# Editing a nanobody against a cupin barrel

The target was a Cupin 2 conserved barrel domain-containing protein from Burkholderiales, possibly a single domain of it.

Target sequence: MGLLPCAPHGLANRLAFLPLRSLLMNLRHPSPLAGAYALDAAEPMAVAPVSTLQVGRCWFGQGTRSPPEGFRTSAAHEIAYVLRGRLLVQTESGSFEAVAGDTLTTSPAEPHSSTALEDSEVFFVLLDPK

Starting nanobody, numbered sequentially rather than by an antibody scheme: QVQLVESGGGPVEAGGSLRLSCAASGRTDDSLVMAWFRQAPGKEREFLSVLYWAVGATSIADSVKGRFTMSRDPAKITVYLQMNGLKPEDTAVYYCAARHLSKRGGTKDVSEFSDWGQGTQVTVSS

In silico complex, binder last:
């Protein structure tokens, strides 16, 4: 089960008791790159030990919401890159728009949903914990 | 830009309900994004809800989730804020705001909204 509507898995039924800090989704806009070589990298994030990694790509049409109702949780860390389009991402702490070129990362168990404001395509990586 | 006219405010008893309306005119194409904010005396404007015109998707602030709902009437180019279970703490001037989808993704920050209505007062008595 992924952050965006790409994953065809059912909703994970997990107890959502977390310590004092909430898990947050991060949106990163790309920096302009120029010249013969350039690097645009986010600050490193600590992650729990990983057992498996899945890569994929999905498309969803304008108006598609994932999940159709409510919010999705997942045990995986998800990294997503918006290839094209625009998504409304809703989390416990608020909502924001992700557009082509943006990178999204999420911590496990953060409830979230996504709605395609335009036809959208996303590349994703799921990191399942040990 | 977008012209916005709010209506529907007024006095109401605690526990009561009100529906605010905001009619939009001007540039009201599918890139339109409309929002409700409120400002209590001595406080900063607080985001309440947003609606994306093309698809009707909404998002609502945690502080009012379950009590407030945003909706639209496409034929009248109007958005509504349905407010239920009103509390004295909900007393504020309520503002309708608008922006358009931009090249860069938007947020719910006040500074991102370029068009504002004049506001409508809601007063909740205990």

The site lay mostly on the target's β-strands, where nonpolar residues such as L88, F96 and V99 sat among polar and charged ones such as R86, Q90 and E97. Nearby target loops carried H29, Q62 and L117.

All structures and effects described here were computed, not measured. Each variant was made from, and compared with, the best design so far, called the working design.

## 1. R99→Y

In the binder's CDR3, R99 formed a salt bridge with target E97. With tyrosine there, predicted binding was far weaker, and the edit was dropped. No reliable pose emerged, but losing the positive partner of E97 is a plausible cause.

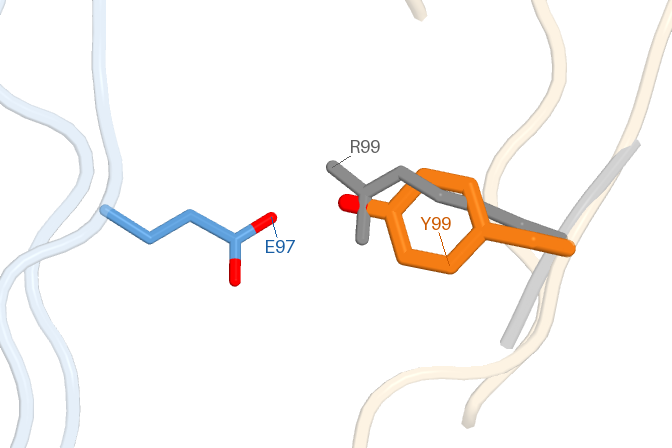
R99→Y laid onto the earlier pose by target E97, with the old side chain gray, the new orange and the target blue. Throughout, dashed lines are the polar contacts of just the one model drawn; the text goes by what most predictions agree on, which may be fewer bonds.

## 2. Y52→G + L101→F + K103→F + G105→D

CDR2's Y52 lay against target L88, E97 and L117 and hydrogen-bonded to E97. In CDR3, L101 rested on target R86, K103 grazed target V99, and G105 brushed target H29, R86, E97 and V99. The predicted effect was strongly negative, and the binder could not be placed confidently. Removing the ring or bringing an acid near E97 may have contributed.

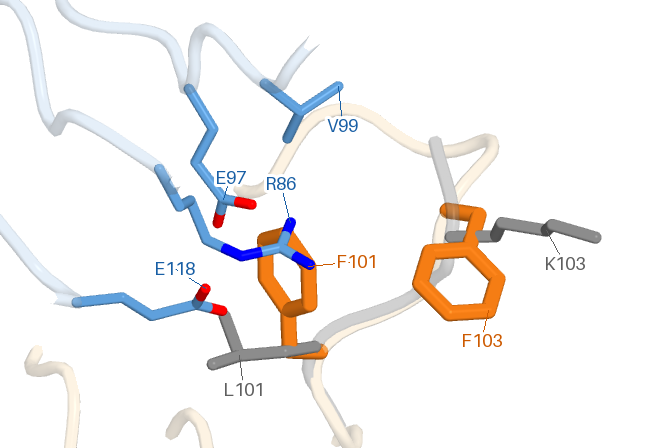
L101→F + K103→F laid onto the earlier pose, with target R86, E97, V99 and E118.

## 3. S102→G

The backbone of CDR3's S102 hydrogen-bonded to target R86. Predicted binding was essentially unchanged, so serine stayed. Glycine made the same bond, suggesting that the side chain added little.

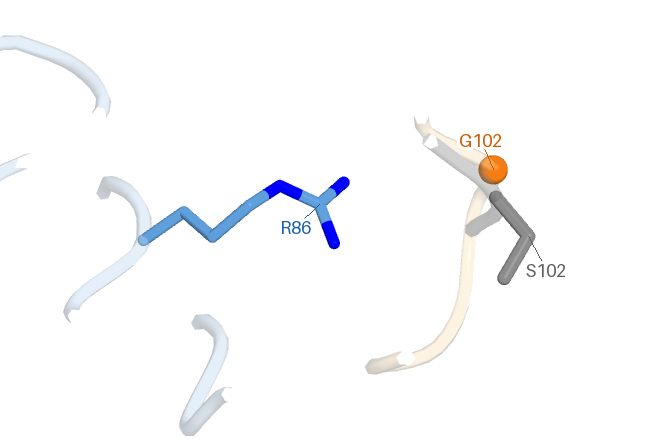
S102→G beside target R86.

## 4. D29→F + Y52→F

CDR1's D29 had no lasting target contact, while binder Y52 both packed against and hydrogen-bonded to the target. This variant was expected to be a weaker binder. F29 made no steady contact either. F52 still lay on target L88, E97 and L117 but lost the bond to E97, while binder T58 gained a backbone bond to target Q90. The missing hydroxyl is a likely cause, though neither edit was tested alone.

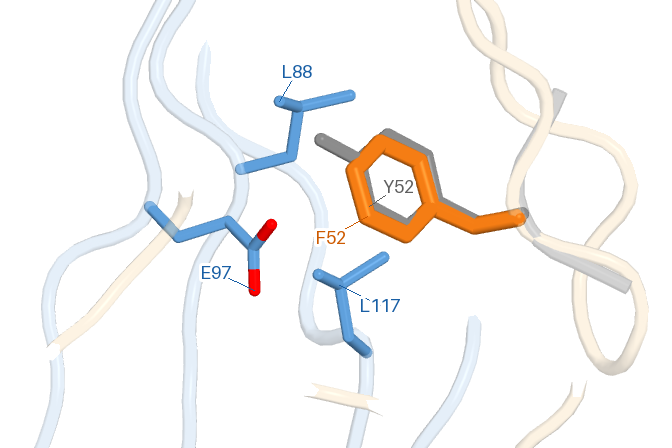
Y52→F among target L88, E97 and L117.

## 5. G105→K

CDR3's G105 only skimmed the target around E97 and V99. The predicted effect of lysine was neutral, and it was not kept. K105 packed against both residues and formed a salt bridge with target D102. Binder R104 and K108 also gained hydrogen bonds, to target R86 and S95 respectively. These contacts do not explain the lack of benefit.

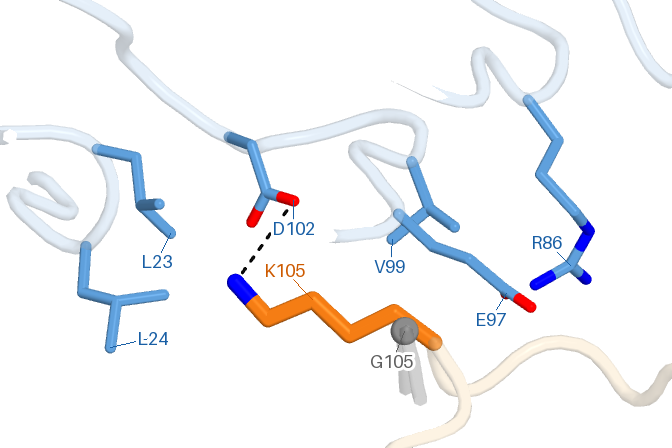
G105→K with target R86, E97, V99 and D102.

## 6. G106→S

CDR3's G106 made a backbone hydrogen bond to target E97. Serine left predicted binding about the same and was set aside. S106 had no steady contact, but binder T58 gained its backbone bond to target Q90, perhaps offsetting the loss.

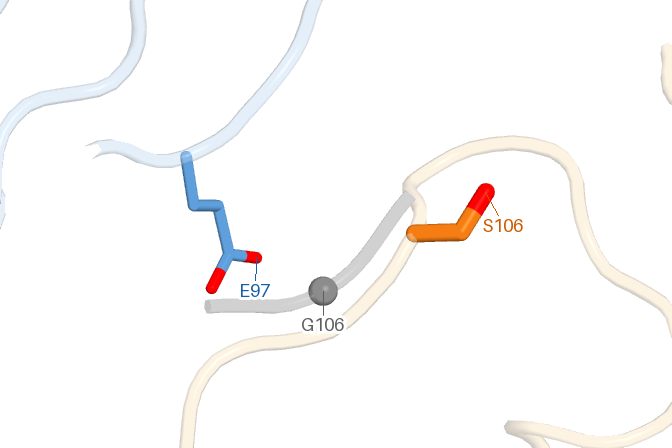
G106→S near target E97.

## 7. S102→G + K103→G

Binder S102 held target R86 through its backbone, and neighboring K103 grazed target V99. The pair of edits was predicted to stabilize the complex and entered the working design.

The backbone bond to R86 moved to G103. Binder L101 gained packing with target L117, and binder R104 with target V99. Binder T58 bonded to target Q90, while G106 lost its bond to target E97. Since S102→G alone was neutral, K103→G mattered, by itself or in combination. Flexible glycines probably let CDR3 settle differently.

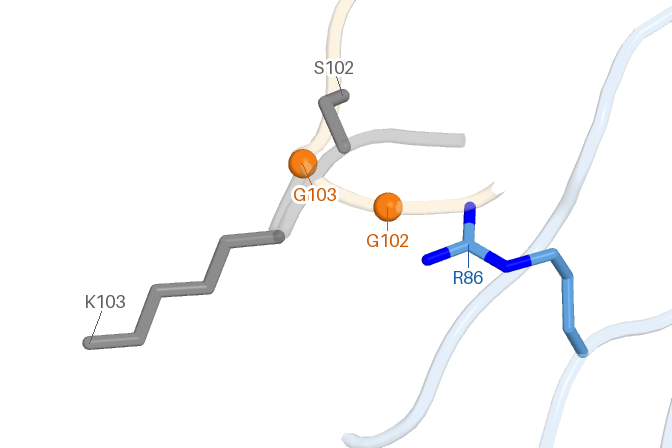
S102→G + K103→G beside target R86.

## 8. R99→K + G102→P

Binder R99 paired with target E97, and G102 lightly touched target R86. Predicted binding became much weaker, with no dependable pose. Lysine keeps the charge but not arginine's reach or bonding geometry, and proline restricts the backbone, so either edit could have been responsible.

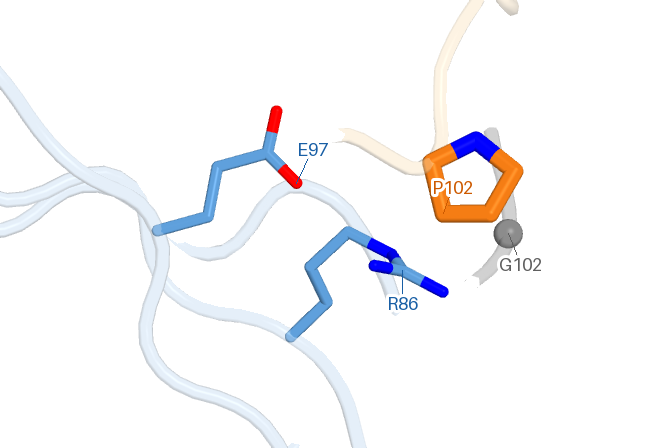
G102→P with target R86 and E97.

## 9. T107→V

CDR3's T107 rested against target F96 and E97. The predicted effect was positive, and valine was carried forward. V107 packed against target S95 and F96. Valine has a methyl in place of threonine's hydroxyl, which probably suited the nonpolar F96 better.

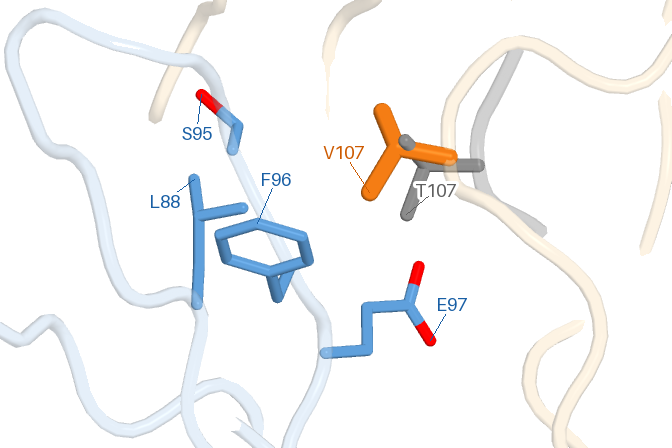
T107→V with target L88, S95, F96 and E97.

## 10. A54→R + G105→R + G106→S + K108→D

CDR2's A54 just reached target Q62, and the three CDR3 residues had no lasting contacts. Expected to be a stronger binder, this variant became the working design.

R54 lay along target Q62 and hydrogen-bonded to the backbone of target L117. Binder R105 grazed target E97, while S106 and D108 found no steady partner. Binder V55 lost its packing with target Q62, as did binder L101 with target R86 and L117. The long reach of R54 may explain the gain, but no variant isolated it.

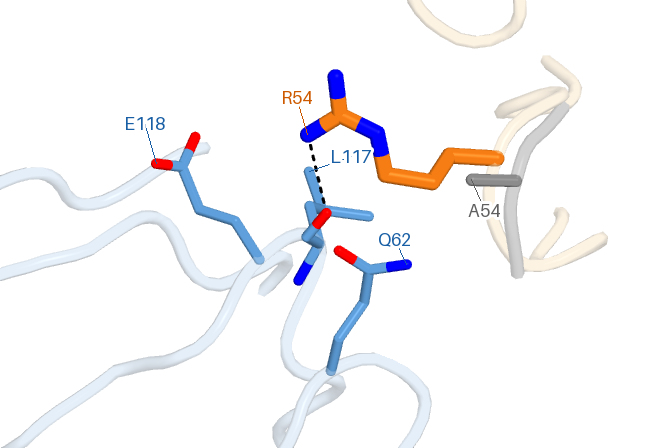
A54→R with target Q62, L117 and E118.

## 11. D108→E

CDR3's D108 had no steady partner on the target. Predicted binding hardly moved, so aspartate remained. The longer E108 hydrogen-bonded to the backbone of target S95, and binder A57, S59 and V107 gained packing with target T115, Q90 and E97 respectively. Why these additions brought no benefit is unclear.

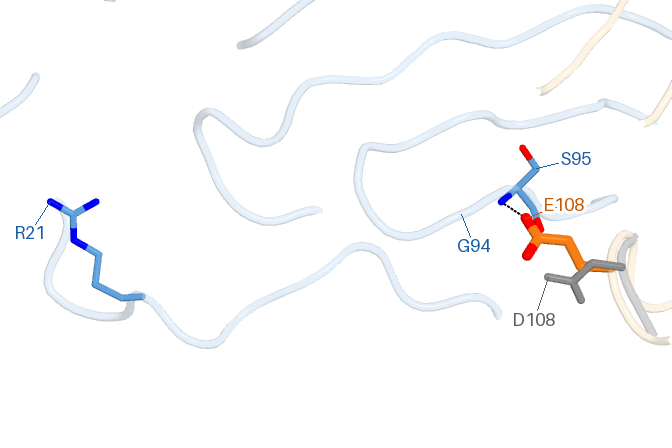
D108→E with target R21, G94 and S95.

## 12. Y52→M + L101→K

Binder Y52 covered target L88, E97 and L117 and bonded to E97, while L101 now only brushed target R86, E97 and L117. The edits were predicted to destabilize the complex greatly, and no trustworthy pose was found. Methionine offers neither ring nor hydroxyl, a likely cost, though the lysine may share the blame.

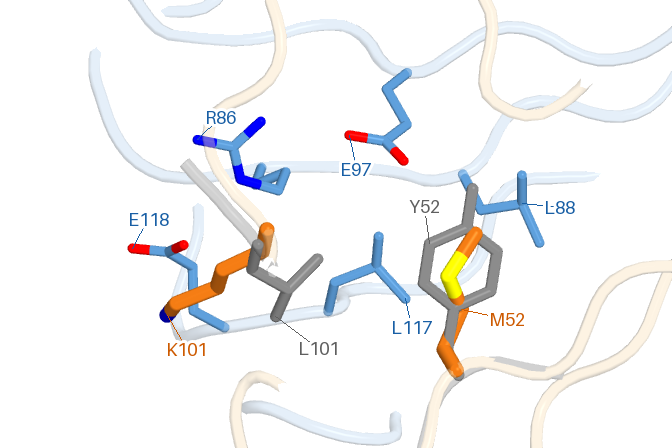
Y52→M + L101→K laid onto the earlier pose, with target R86, L88, E97 and L117.

## 13. G103→N

The backbone of binder G103 hydrogen-bonded to target R86. Asparagine had a negative predicted effect. N103 merely grazed R86, and binder R104 lost its packing with target P30 and its bond to the backbone of target A100. As the earlier removal of lysine suggested, a side chain here may hinder the loop's fit.

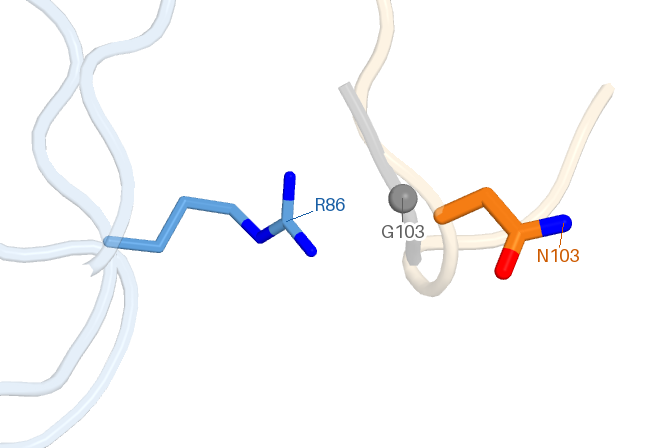
G103→N beside target R86.

## 14. Y52→S + V55→F + R104→Y + R105→G

In CDR2, Y52 held its patch around target E97, and V55 lay against target G63 and L117. In CDR3, R105 grazed target E97. Its neighbor R104 packed against target H29, P30 and V99, hydrogen-bonded to H29 and the A100 backbone, and formed a salt bridge with target D102.

The result was expected to be a far weaker binder, and its placement was uncertain. Replacing two well-connected residues at once probably removed too much, but the four edits cannot be separated.

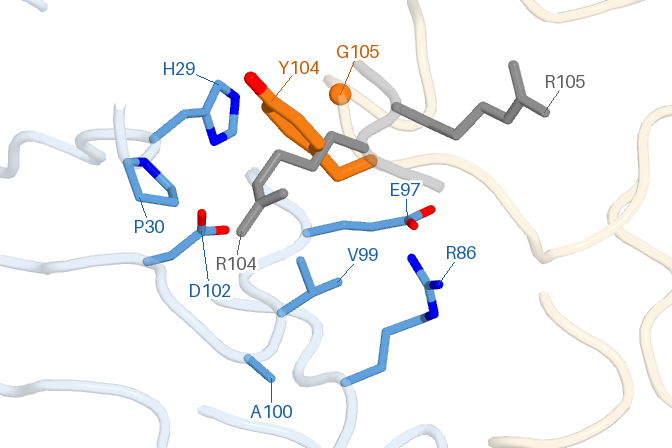
R104→Y + R105→G laid onto the earlier pose, with target H29, P30, E97, V99, A100 and D102.

## 15. R104→N

Binder R104 linked the target's H29 and P30 loop to its strand residues V99, A100 and D102. Predicted binding was weaker with asparagine. N104 lost all those contacts and only brushed target R86, presumably lacking both the length and the charge to replace arginine.

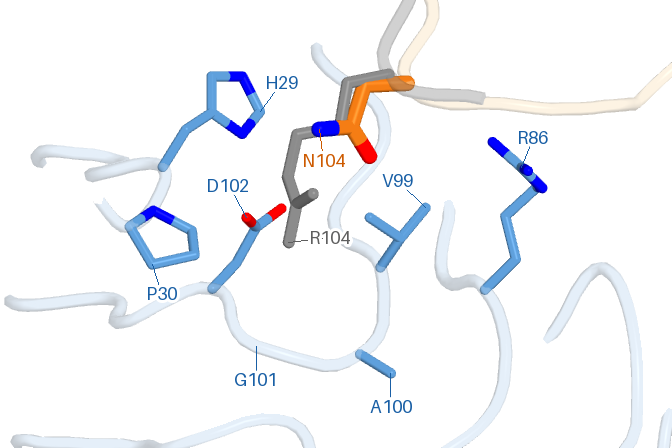
R104→N with target H29, P30, R86, V99, A100 and D102.

## 16. S59→M

CDR2's S59 hydrogen-bonded to target S95. Methionine was predicted to destabilize the complex. M59 packed against target Q90 and S95 without that bond, and binder V55 regained target Q62. However, binder T58 lost its backbone bond to Q90, and binder R104 lost its hold on target P30 and A100. The extra bulk may have shifted the binder.

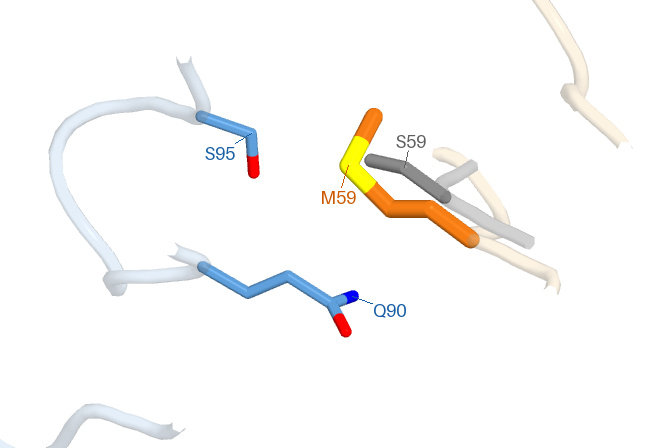
S59→M with target Q90 and S95.

## 17. A57→I + S59→R

In CDR2, A57 lightly touched target L88 and T115, and S59 bonded to target S95. The predicted effect was strongly negative. I57 made the same light contacts, and R59 both bonded to and packed against S95. Yet binder R54 lost its bond to target L117, and binder T58 its bond to target Q90. Larger side chains may have pushed CDR2 out of position, though the share of each is unknown.

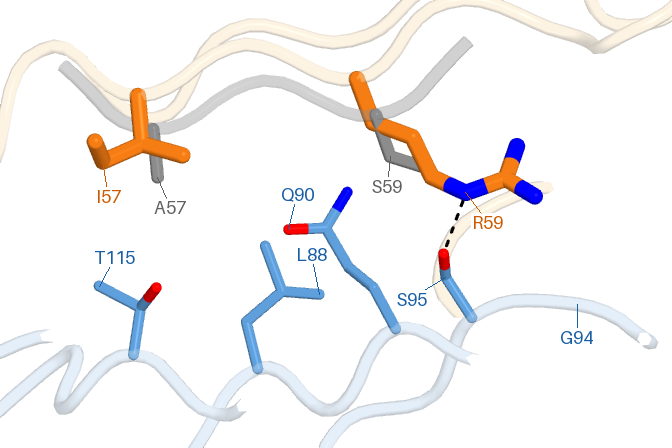
A57→I + S59→R with target L88, Q90, S95 and T115.

## What this target wants from a binder

The best design was variant 10, expected to be a far stronger binder than the starting nanobody, with a confidently modelled interface. It carried A54→R + S102→G + K103→G + G105→R + G106→S + T107→V + K108→D.

Final sequence: QVQLVESGGGPVEAGGSLRLSCAASGRTDDSLVMAWFRQAPGKEREFLSVLYWRVGATSIADSVKGRFTMSRDPAKITVYLQMNGLKPEDTAVYYCAARHLGGRRSVDDVSEFSDWGQGTQVTVSS

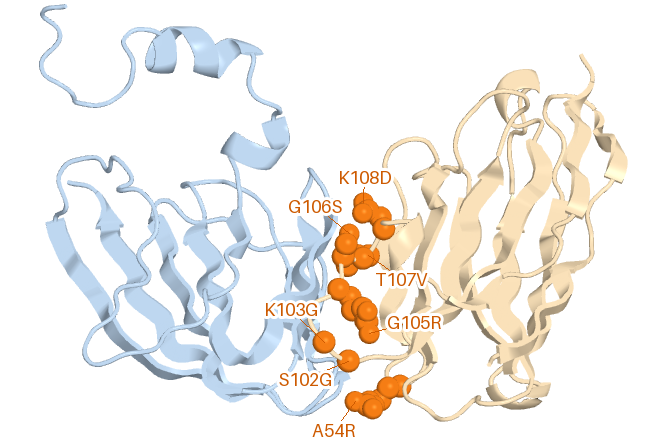
The final complex, with the target pale blue, the binder pale orange and side chains that differ from the start as orange spheres.

The predictions favor meeting target E97 with two binder residues: a tyrosine at 52, whose ring also covers target L88 and L117, and an arginine at 99. In CDR3 they favor glycine at 103 for a backbone bond to target R86, a long, positive arginine at 104 reaching target H29 and D102, and a nonpolar valine at 107 against target F96.

In CDR2, the favored arrangement has R54 and V55 by target L117, the T58 backbone on target Q90, and a small, polar serine at 59 bonding to target S95. The support for R54 came only from a combined edit.

The predictions argue against replacing binder Y52, R99 or R104, adding a side chain at 103, or enlarging 59. Single edits at binder positions 102, 105, 106 and 108 made little difference, even when they added contacts, so a new contact alone was no assurance of stronger predicted binding.